# A two-helix minibinder against a bacterial ferritin family protein

The target, a ferritin family protein from bacteria: MTESKSLEIIKHAILLERRGRAFYRKVSEQTEDSAVREFFEMMAGEENKHISVLSEQYNLLQKEGHFSSAFSDISDTGATITEALSNEIKEKISAASYESAAISAAIGFEENAVKLYSSRADETEDPEEKKIYTWLANWERQHSKMLVEIDKALVETIWMDNKFWPF

The starting binder, of 74 residues: MSSAESSFEELIEEFLTEFRQDFKDILARVVDRLRRNGASDGTIEEVIEFFEEIWEDIRKELEEVFEEFEEEEQ

The site is largely helical. At one end, the target's Leu15 lies among the basic residues Lys11, Arg18 and Arg19. At the other, its Phe23, Tyr98 and Phe109 surround a shallow patch at Ala101 and Ala105, with Lys26 nearby. The binder lays two helices across this surface.

Each mutant carries substitutions in the binder and is compared with the template, the best design so far. All structures and effects come from computation, and none has been measured.

## 1. Positions 19 and 69

With valine in place of Phe19 and arginine in place of Phe69, predicted binding is essentially unchanged. In the first helix, Val19 still meets the target's Arg19 but no longer reaches its Phe109. In the second, Arg69 leaves the target's Ile14 and only grazes its Tyr58. The contacts do not explain why these losses cost so little. The starting design remains the template.

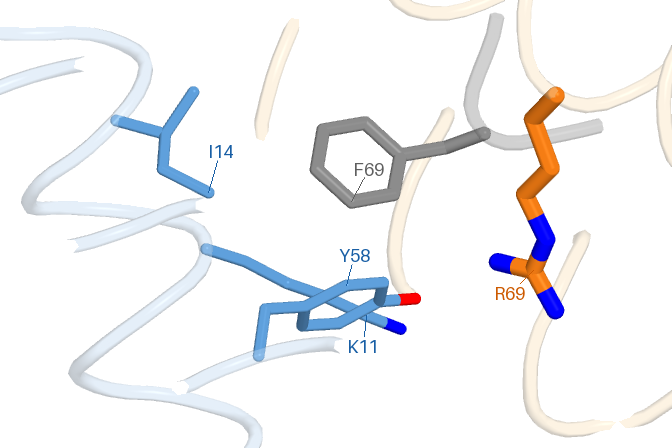
Arginine replaces Phe69 near the target's Lys11, Ile14 and Tyr58, with the old side chain gray, the new one orange and target residues blue. Dashes in these pictures mark polar contacts in a single prediction; some don't hold up in repeat predictions, and the text doesn't count them.

## 2. Positions 11, 61 and 62

Asparagine in place of Leu11, arginine in place of Glu61 and valine in place of Leu62 give a mutant that ranks worse. Polar Asn11 abandons the target's Lys11, His12 and Leu15, while Val62 stays against that leucine. Glu61 forms salt bridges with the target's Arg18 and Arg21, but Arg61 finds no stable partner. Lost packing and reversed charge may both contribute.

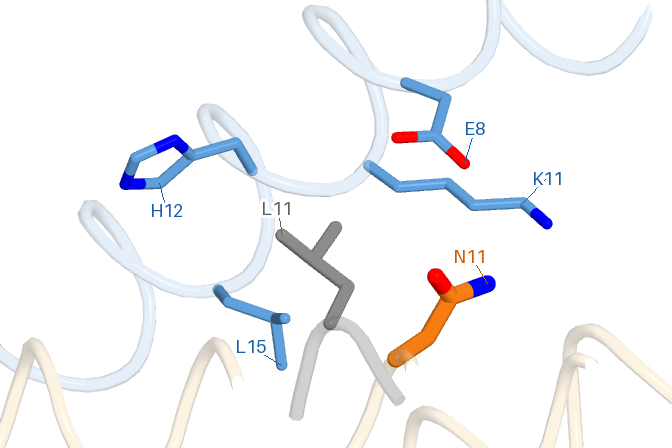
Asparagine replaces Leu11 near the target's Glu8, Lys11, His12 and Leu15.

## 3. Positions 13 and 65

Lysine in place of Glu13 and leucine in place of Val65 improve predicted binding. Neither residue at position 13 has a lasting contact with the target. In the second helix, the longer Leu65 trades the target's Leu15 for Ile14 and stays against its Arg18. This repacking could be responsible, though an indirect effect of the lysine cannot be excluded. The mutant becomes the template.

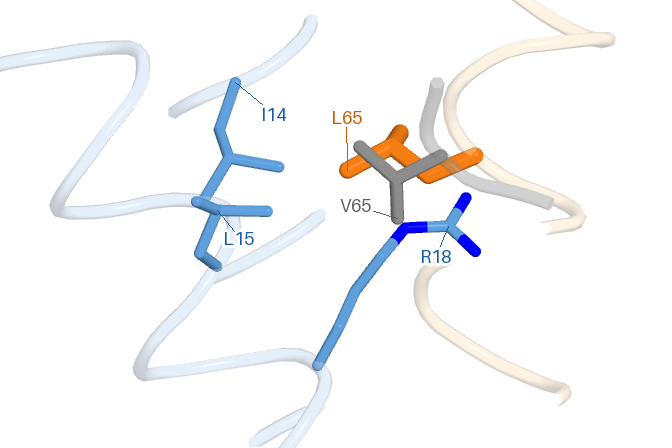
Leucine replaces Val65 beside the target's Ile14, Leu15 and Arg18.

## 4. Positions 34, 37 and 65

Given histidine in place of Leu34, leucine in place of Asn37 and alanine in place of Leu65, the binder is more likely to bind, by the model. Late in the first helix, His34 adds contact with the target's Ala101 and a hydrogen bond to its Ser100. Leu37 gives up a hydrogen bond to the backbone of the target's Ala95 but offers a nonpolar partner to its Ile158. Ala65 touches only the target's Arg18.

The binder also shifts, bringing its Phe19 onto the target's Leu15 and Leu16 and its Asp22 into a salt bridge with the target's Arg19. The small alanine may permit this seating, but its effect is not isolated. All three substitutions are carried forward.

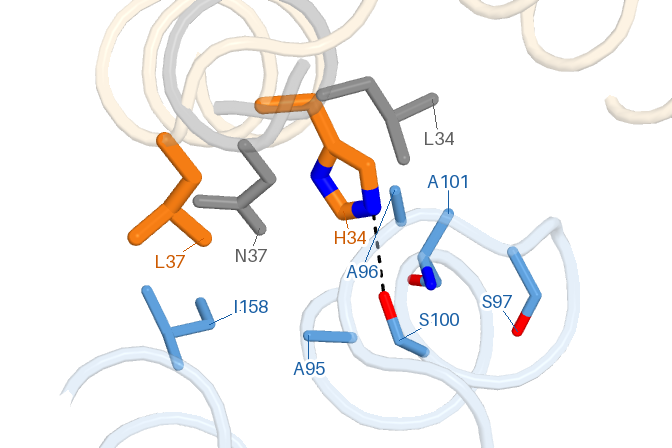
Histidine replaces Leu34 and leucine replaces Asn37 near the target's Ala96, Ser100, Ala101 and Ile158.

## 5. Positions 65 and 72

With leucine in place of Ala65 and alanine in place of Glu72, predicted affinity is much lower. Leu65 reaches the target's Ile14 and Leu15, while Ala72 largely lets go of its Tyr58. The binder's Phe19 loses the target's Leu15 and Leu16, and the Asp22 salt bridge opens. Leucine was part of the gain in mutant 3, so its value probably depends on how the binder sits.

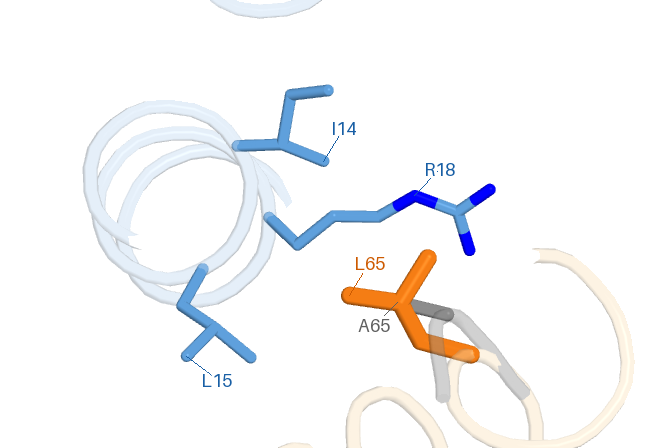
Leucine replaces Ala65 beside the target's Ile14, Leu15 and Arg18.

## 6. Positions 23, 62 and 65

Isoleucine in place of Phe23, tryptophan in place of Leu62 and tyrosine in place of Ala65 reduce predicted binding. Ile23 falls short of the target's Phe109. Trp62 hydrogen-bonds to the backbone of the target's Leu15, and Tyr65 covers its Ile14, Leu15 and Arg18. Yet the binder moves, and its Phe19 and Asp22 lose the same partners as in mutant 5. Bulk on the second helix seems to displace the first.

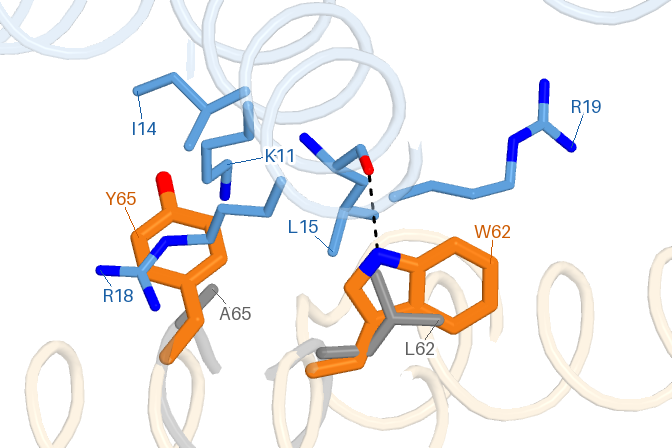
Tyrosine replaces Ala65 and tryptophan replaces Leu62 near the target's Ile14, Leu15, Arg18 and Arg19.

## 7. Positions 22 and 34

A mutant with glutamate in place of Asp22 and leucine in place of His34 ranks better. Glu22, midway along the first helix, preserves the salt bridge to the target's Arg19 and the hydrogen bond to its Asn112. Being one methylene longer, it also rests against the target's Phe109. Leu34 retains the target's Ala101 but not Ala96 or Ser100, so the histidine's hydrogen bond appears dispensable. Both substitutions enter the template.

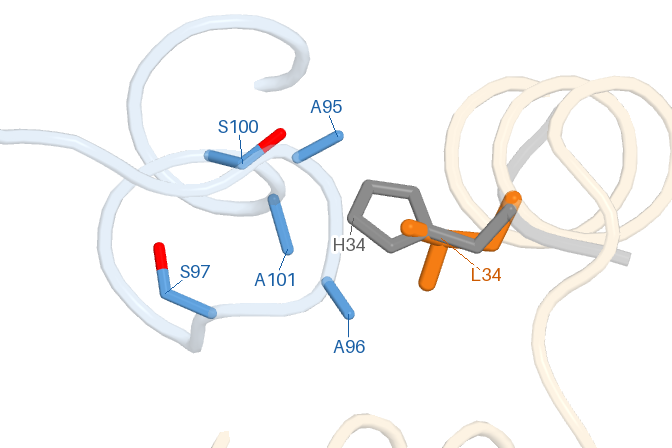
Leucine replaces His34 near the target's Ala96, Ser100 and Ala101.

## 8. Positions 23, 58 and 61

Leucine in place of Phe23, methionine in place of Ile58 and valine in place of Glu61 sharply reduce predicted binding. Leu23 still meets the target's Phe109, and Met58 extends to the target's Phe23 and Phe109. Val61 keeps the glutamate's nonpolar contacts but cannot pair with the target's Arg18 and Arg21. The binder's Phe19 also leaves the target's His12, Leu15 and Leu16. The added packing apparently cannot offset these losses.

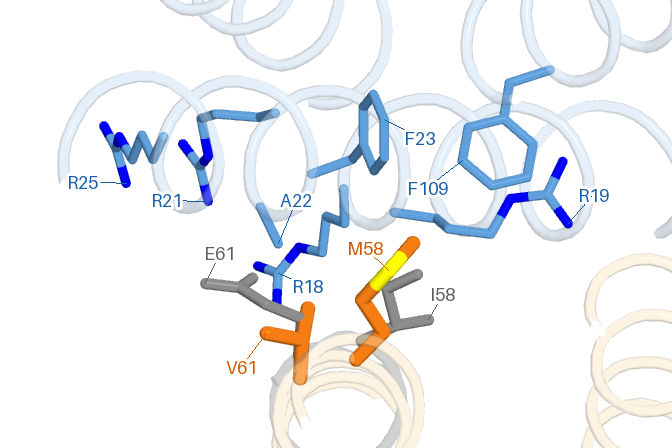
Valine replaces Glu61 and methionine replaces Ile58 near the target's Arg18, Arg21, Phe23 and Phe109.

## 9. Positions 19 and 64

With valine in place of Phe19 and proline in place of Glu64, the design ranks far worse. Phe19 now spans the target's His12, Leu15, Leu16 and Arg19, of which valine reaches only the last. Pro64 forfeits a salt bridge to the target's Arg18 and, lacking a backbone NH, may distort the second helix. Valine was tolerated in mutant 1, so either the ring matters more in this seating or the proline does the harm.

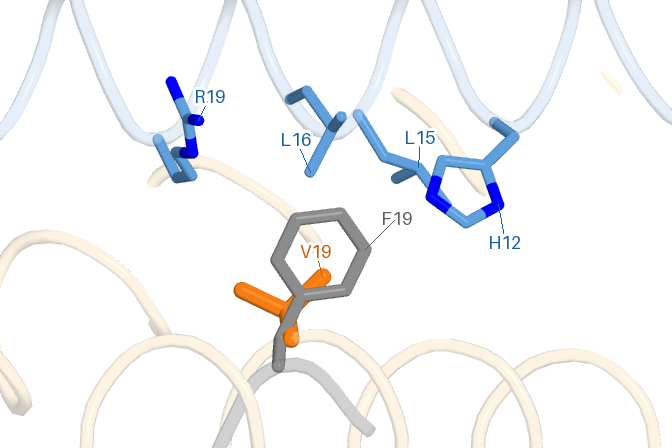
Valine replaces Phe19 beside the target's His12, Leu15, Leu16 and Arg19.

## 10. Positions 34, 43 and 53

Valine in place of Leu34, valine in place of Thr43 and lysine in place of Glu53 leave predicted affinity about level. Val34 keeps the contact with the target's Ala101, and position 43 merely brushes its Ala96 either way. Lys53 loses a salt bridge to the target's Lys26, perhaps cheaply because the binder's Asp57 also serves that lysine. The template is retained.

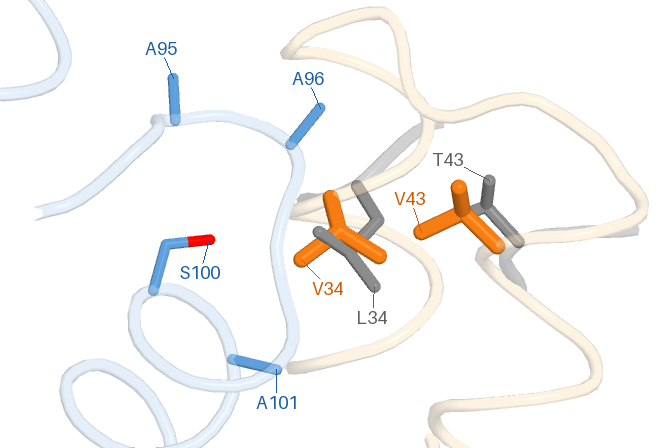
Valines replace Leu34 and Thr43 near the target's Ala96 and Ala101.

## 11. Positions 22, 26 and 68

Glutamine in place of Glu22, alanine in place of Ile26 and lysine in place of Glu68 make the design much less likely to bind, by the model. Gln22 offers the target's Arg19 a hydrogen bond without a countercharge. Ala26 still touches the target's Ala105 but is too short for its Gly108 and Phe109. Lys68 turns a salt bridge with the target's Arg18 into a meeting of like charges. Any of these could contribute.

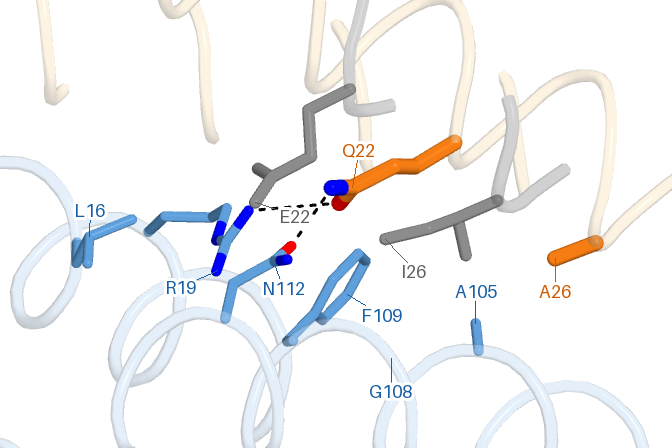
Glutamine replaces Glu22 and alanine replaces Ile26 near the target's Arg19, Ala105, Phe109 and Asn112.

## 12. Positions 33 and 38

Tyrosines in place of Arg33 and Gly38 make no appreciable difference to the ranking. Tyr33 exchanges a salt bridge with the target's Asp151 for a hydrogen bond and lies against its Ser100 and Ser104. Tyr38, in the loop between the helices, reaches the target's Asn162. This edge seems to accept varied chemistry without rewarding extra contact, and the template stands.

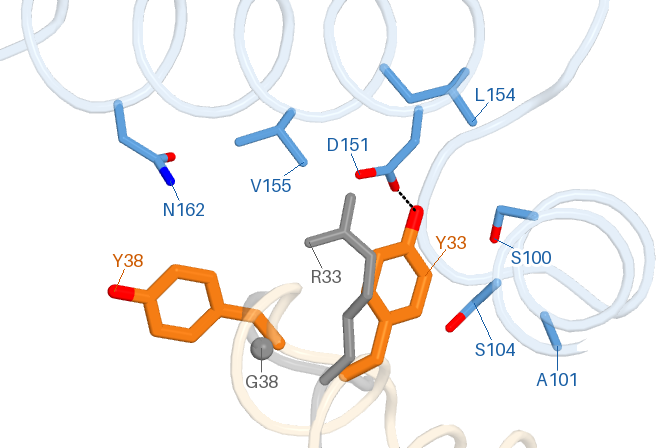
Tyrosines replace Arg33 and Gly38 near the target's Ser104, Asp151 and Asn162.

## 13. Positions 50 and 51

When isoleucine stands in place of Phe50 and methionine in place of Phe51, predicted affinity is far lower. In the second helix, Phe50 covers the target's Lys26, Val27, Gln30 and Tyr98, whereas Ile50 holds only the tyrosine. Met51 scarcely reaches the surface that Phe51 fills at the target's Phe23, Ala101 and Ala105. Hydrophobicity alone seems insufficient where broad rings fit.

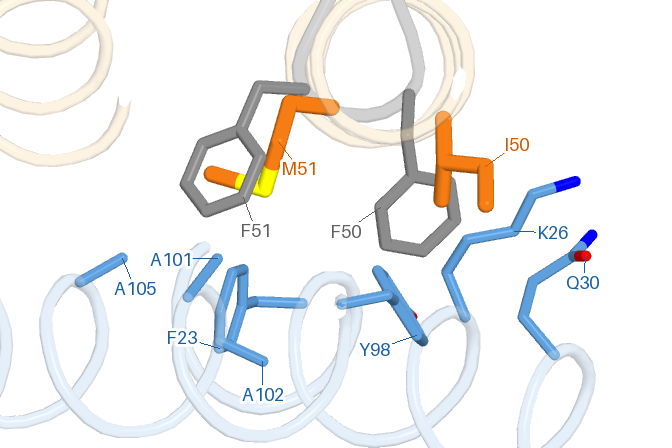
Isoleucine replaces Phe50 and methionine replaces Phe51 near the target's Phe23, Lys26, Tyr98 and Ala105.

## 14. Positions 11, 61 and 66

Valine in place of Leu11, with tyrosines in place of Glu61 and Phe66, greatly reduces predicted binding. Position 11 is marginal before and after. Tyr61 hydrogen-bonds to the target's Arg21 but supplies no charge, and Tyr66 loses the target's Leu15. Arginine, valine and tyrosine at position 61 all accompany a decline, which suggests, without isolating it, a need for the acid.

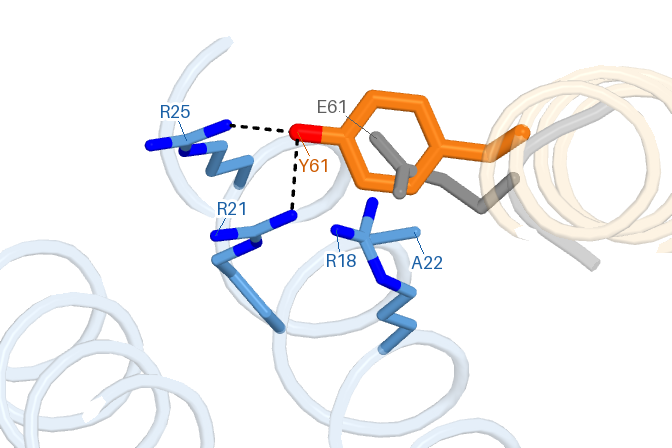
Tyrosine replaces Glu61 beside the target's Arg18, Arg21, Ala22 and Arg25.

## 15. Positions 50, 51 and 58

With leucine in place of Phe50, tryptophan in place of Phe51 and threonine in place of Ile58, the mutant ranks worse. Leu50 keeps the ring's partners except the target's Val27. Trp51 trades the target's Ala101 for Phe109, and Thr58 stays against its Arg19. The decline is milder than in mutant 13, possibly because more of the surface remains covered.

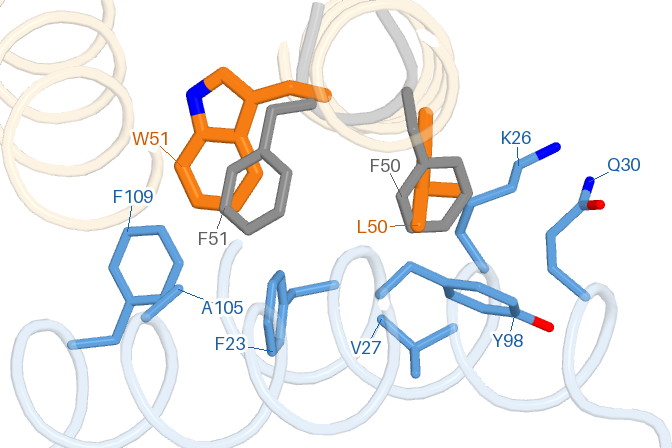
Leucine replaces Phe50 and tryptophan replaces Phe51 near the target's Phe23, Val27, Tyr98 and Phe109.

## 16. Positions 26, 65 and 73

Leucines in place of Ile26, Ala65 and Glu73 lower predicted affinity substantially. Leu26, although an isomer of isoleucine, misses the target's Gly108 and Phe109. Near the binder's C terminus, Leu73 forfeits a salt bridge to the target's Lys11 and a hydrogen bond to its Tyr58. Leu65 gains the target's Ile14, but the binder's Phe19 again loses the target's Leu15 and Leu16.

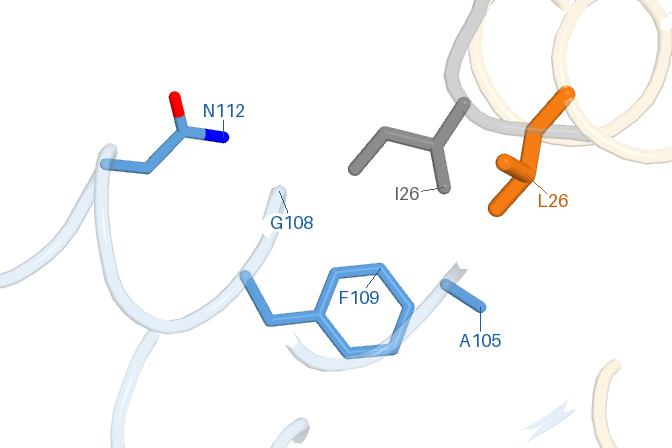
Leucine replaces Ile26 beside the target's Ala105, Gly108, Phe109 and Asn112.

## 17. Positions 22 and 58

Proline in place of Glu22 and leucine in place of Ile58 leave the design far less likely to bind, by the model. Pro22 loses the target's Arg19, Phe109 and Asn112 and may kink the first helix. Leu58 also parts from the target's Arg19, so both helices weaken their hold on that residue.

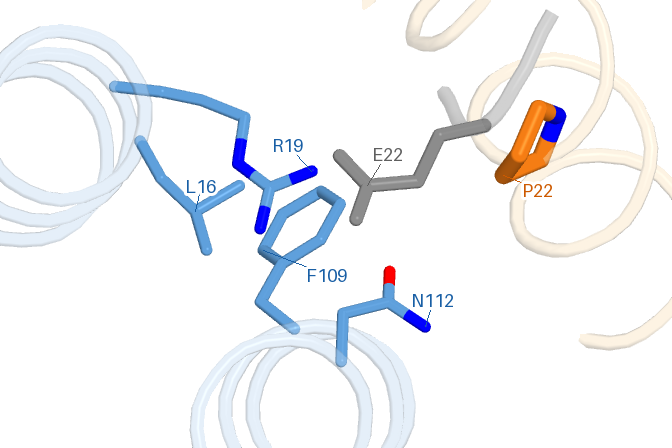
Proline replaces Glu22 near the target's Leu16, Arg19, Phe109 and Asn112.

## 18. Positions 51, 58 and 65

A mutant with isoleucine in place of Phe51, valine in place of Ile58 and isoleucine in place of Ala65 ranks far worse. Ile51 only skims the target's Ala101, while Val58 keeps its Arg19 and adds its Ala22. Ile65 gains the target's Leu15 as the binder's Phe19 withdraws from His12, Leu15 and Leu16 on the target. The missing ring and the added bulk are both plausible causes.

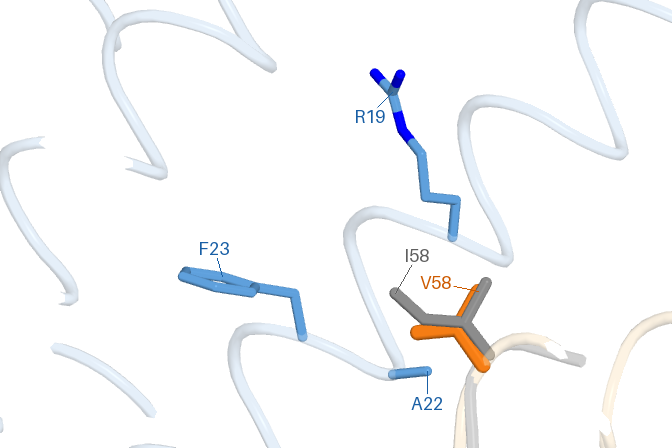
Valine replaces Ile58 beside the target's Arg19, Ala22 and Phe23.

## What the target asks of a binder

The best design overall is mutant 7: MSSAESSFEELIKEFLTEFRQEFKDILARVVDRLRRLGASDGTIEEVIEFFEEIWEDIRKELEEAFEEFEEEEQ

It differs from the start by Lys13, Glu22, Leu37 and Ala65, ranks far better, and has a confidently predicted interface.

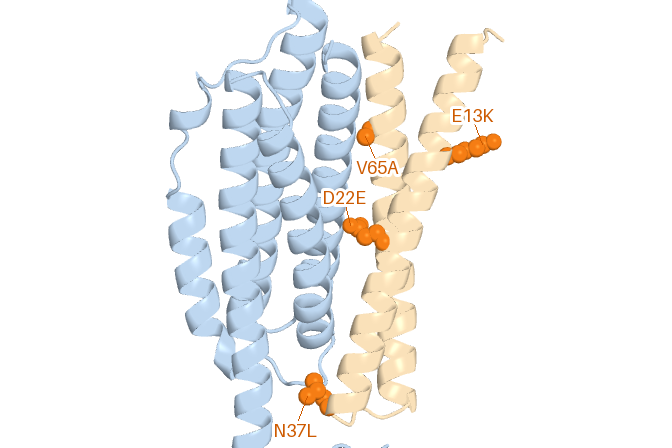
The final complex, with the target pale blue, the binder pale orange and side chains that differ from the start as orange spheres.

Since substitutions come in groups, preferences at single positions are inferences. The predictions favor phenylalanines at binder positions 50 and 51, over the target's Phe23, Tyr98 and alanine patch, and isoleucine at 26, reaching its Gly108 and Phe109. They favor acids facing the target's arginines, especially binder Glu22 at Arg19 and Glu61 at Arg18 and Arg21, supported by Glu64 and Glu68. In the final seating they also favor phenylalanine at binder position 19, against the target's Leu15 and Leu16, together with a small residue at 65.

Binder positions 33, 34, 38, 43 and 53 appear tolerant. The changes to avoid, by the model, are removing the arginines' acidic partners, shrinking the central rings, placing proline within a helix, and adding bulk at 65 that gains local contact at the expense of the other helix.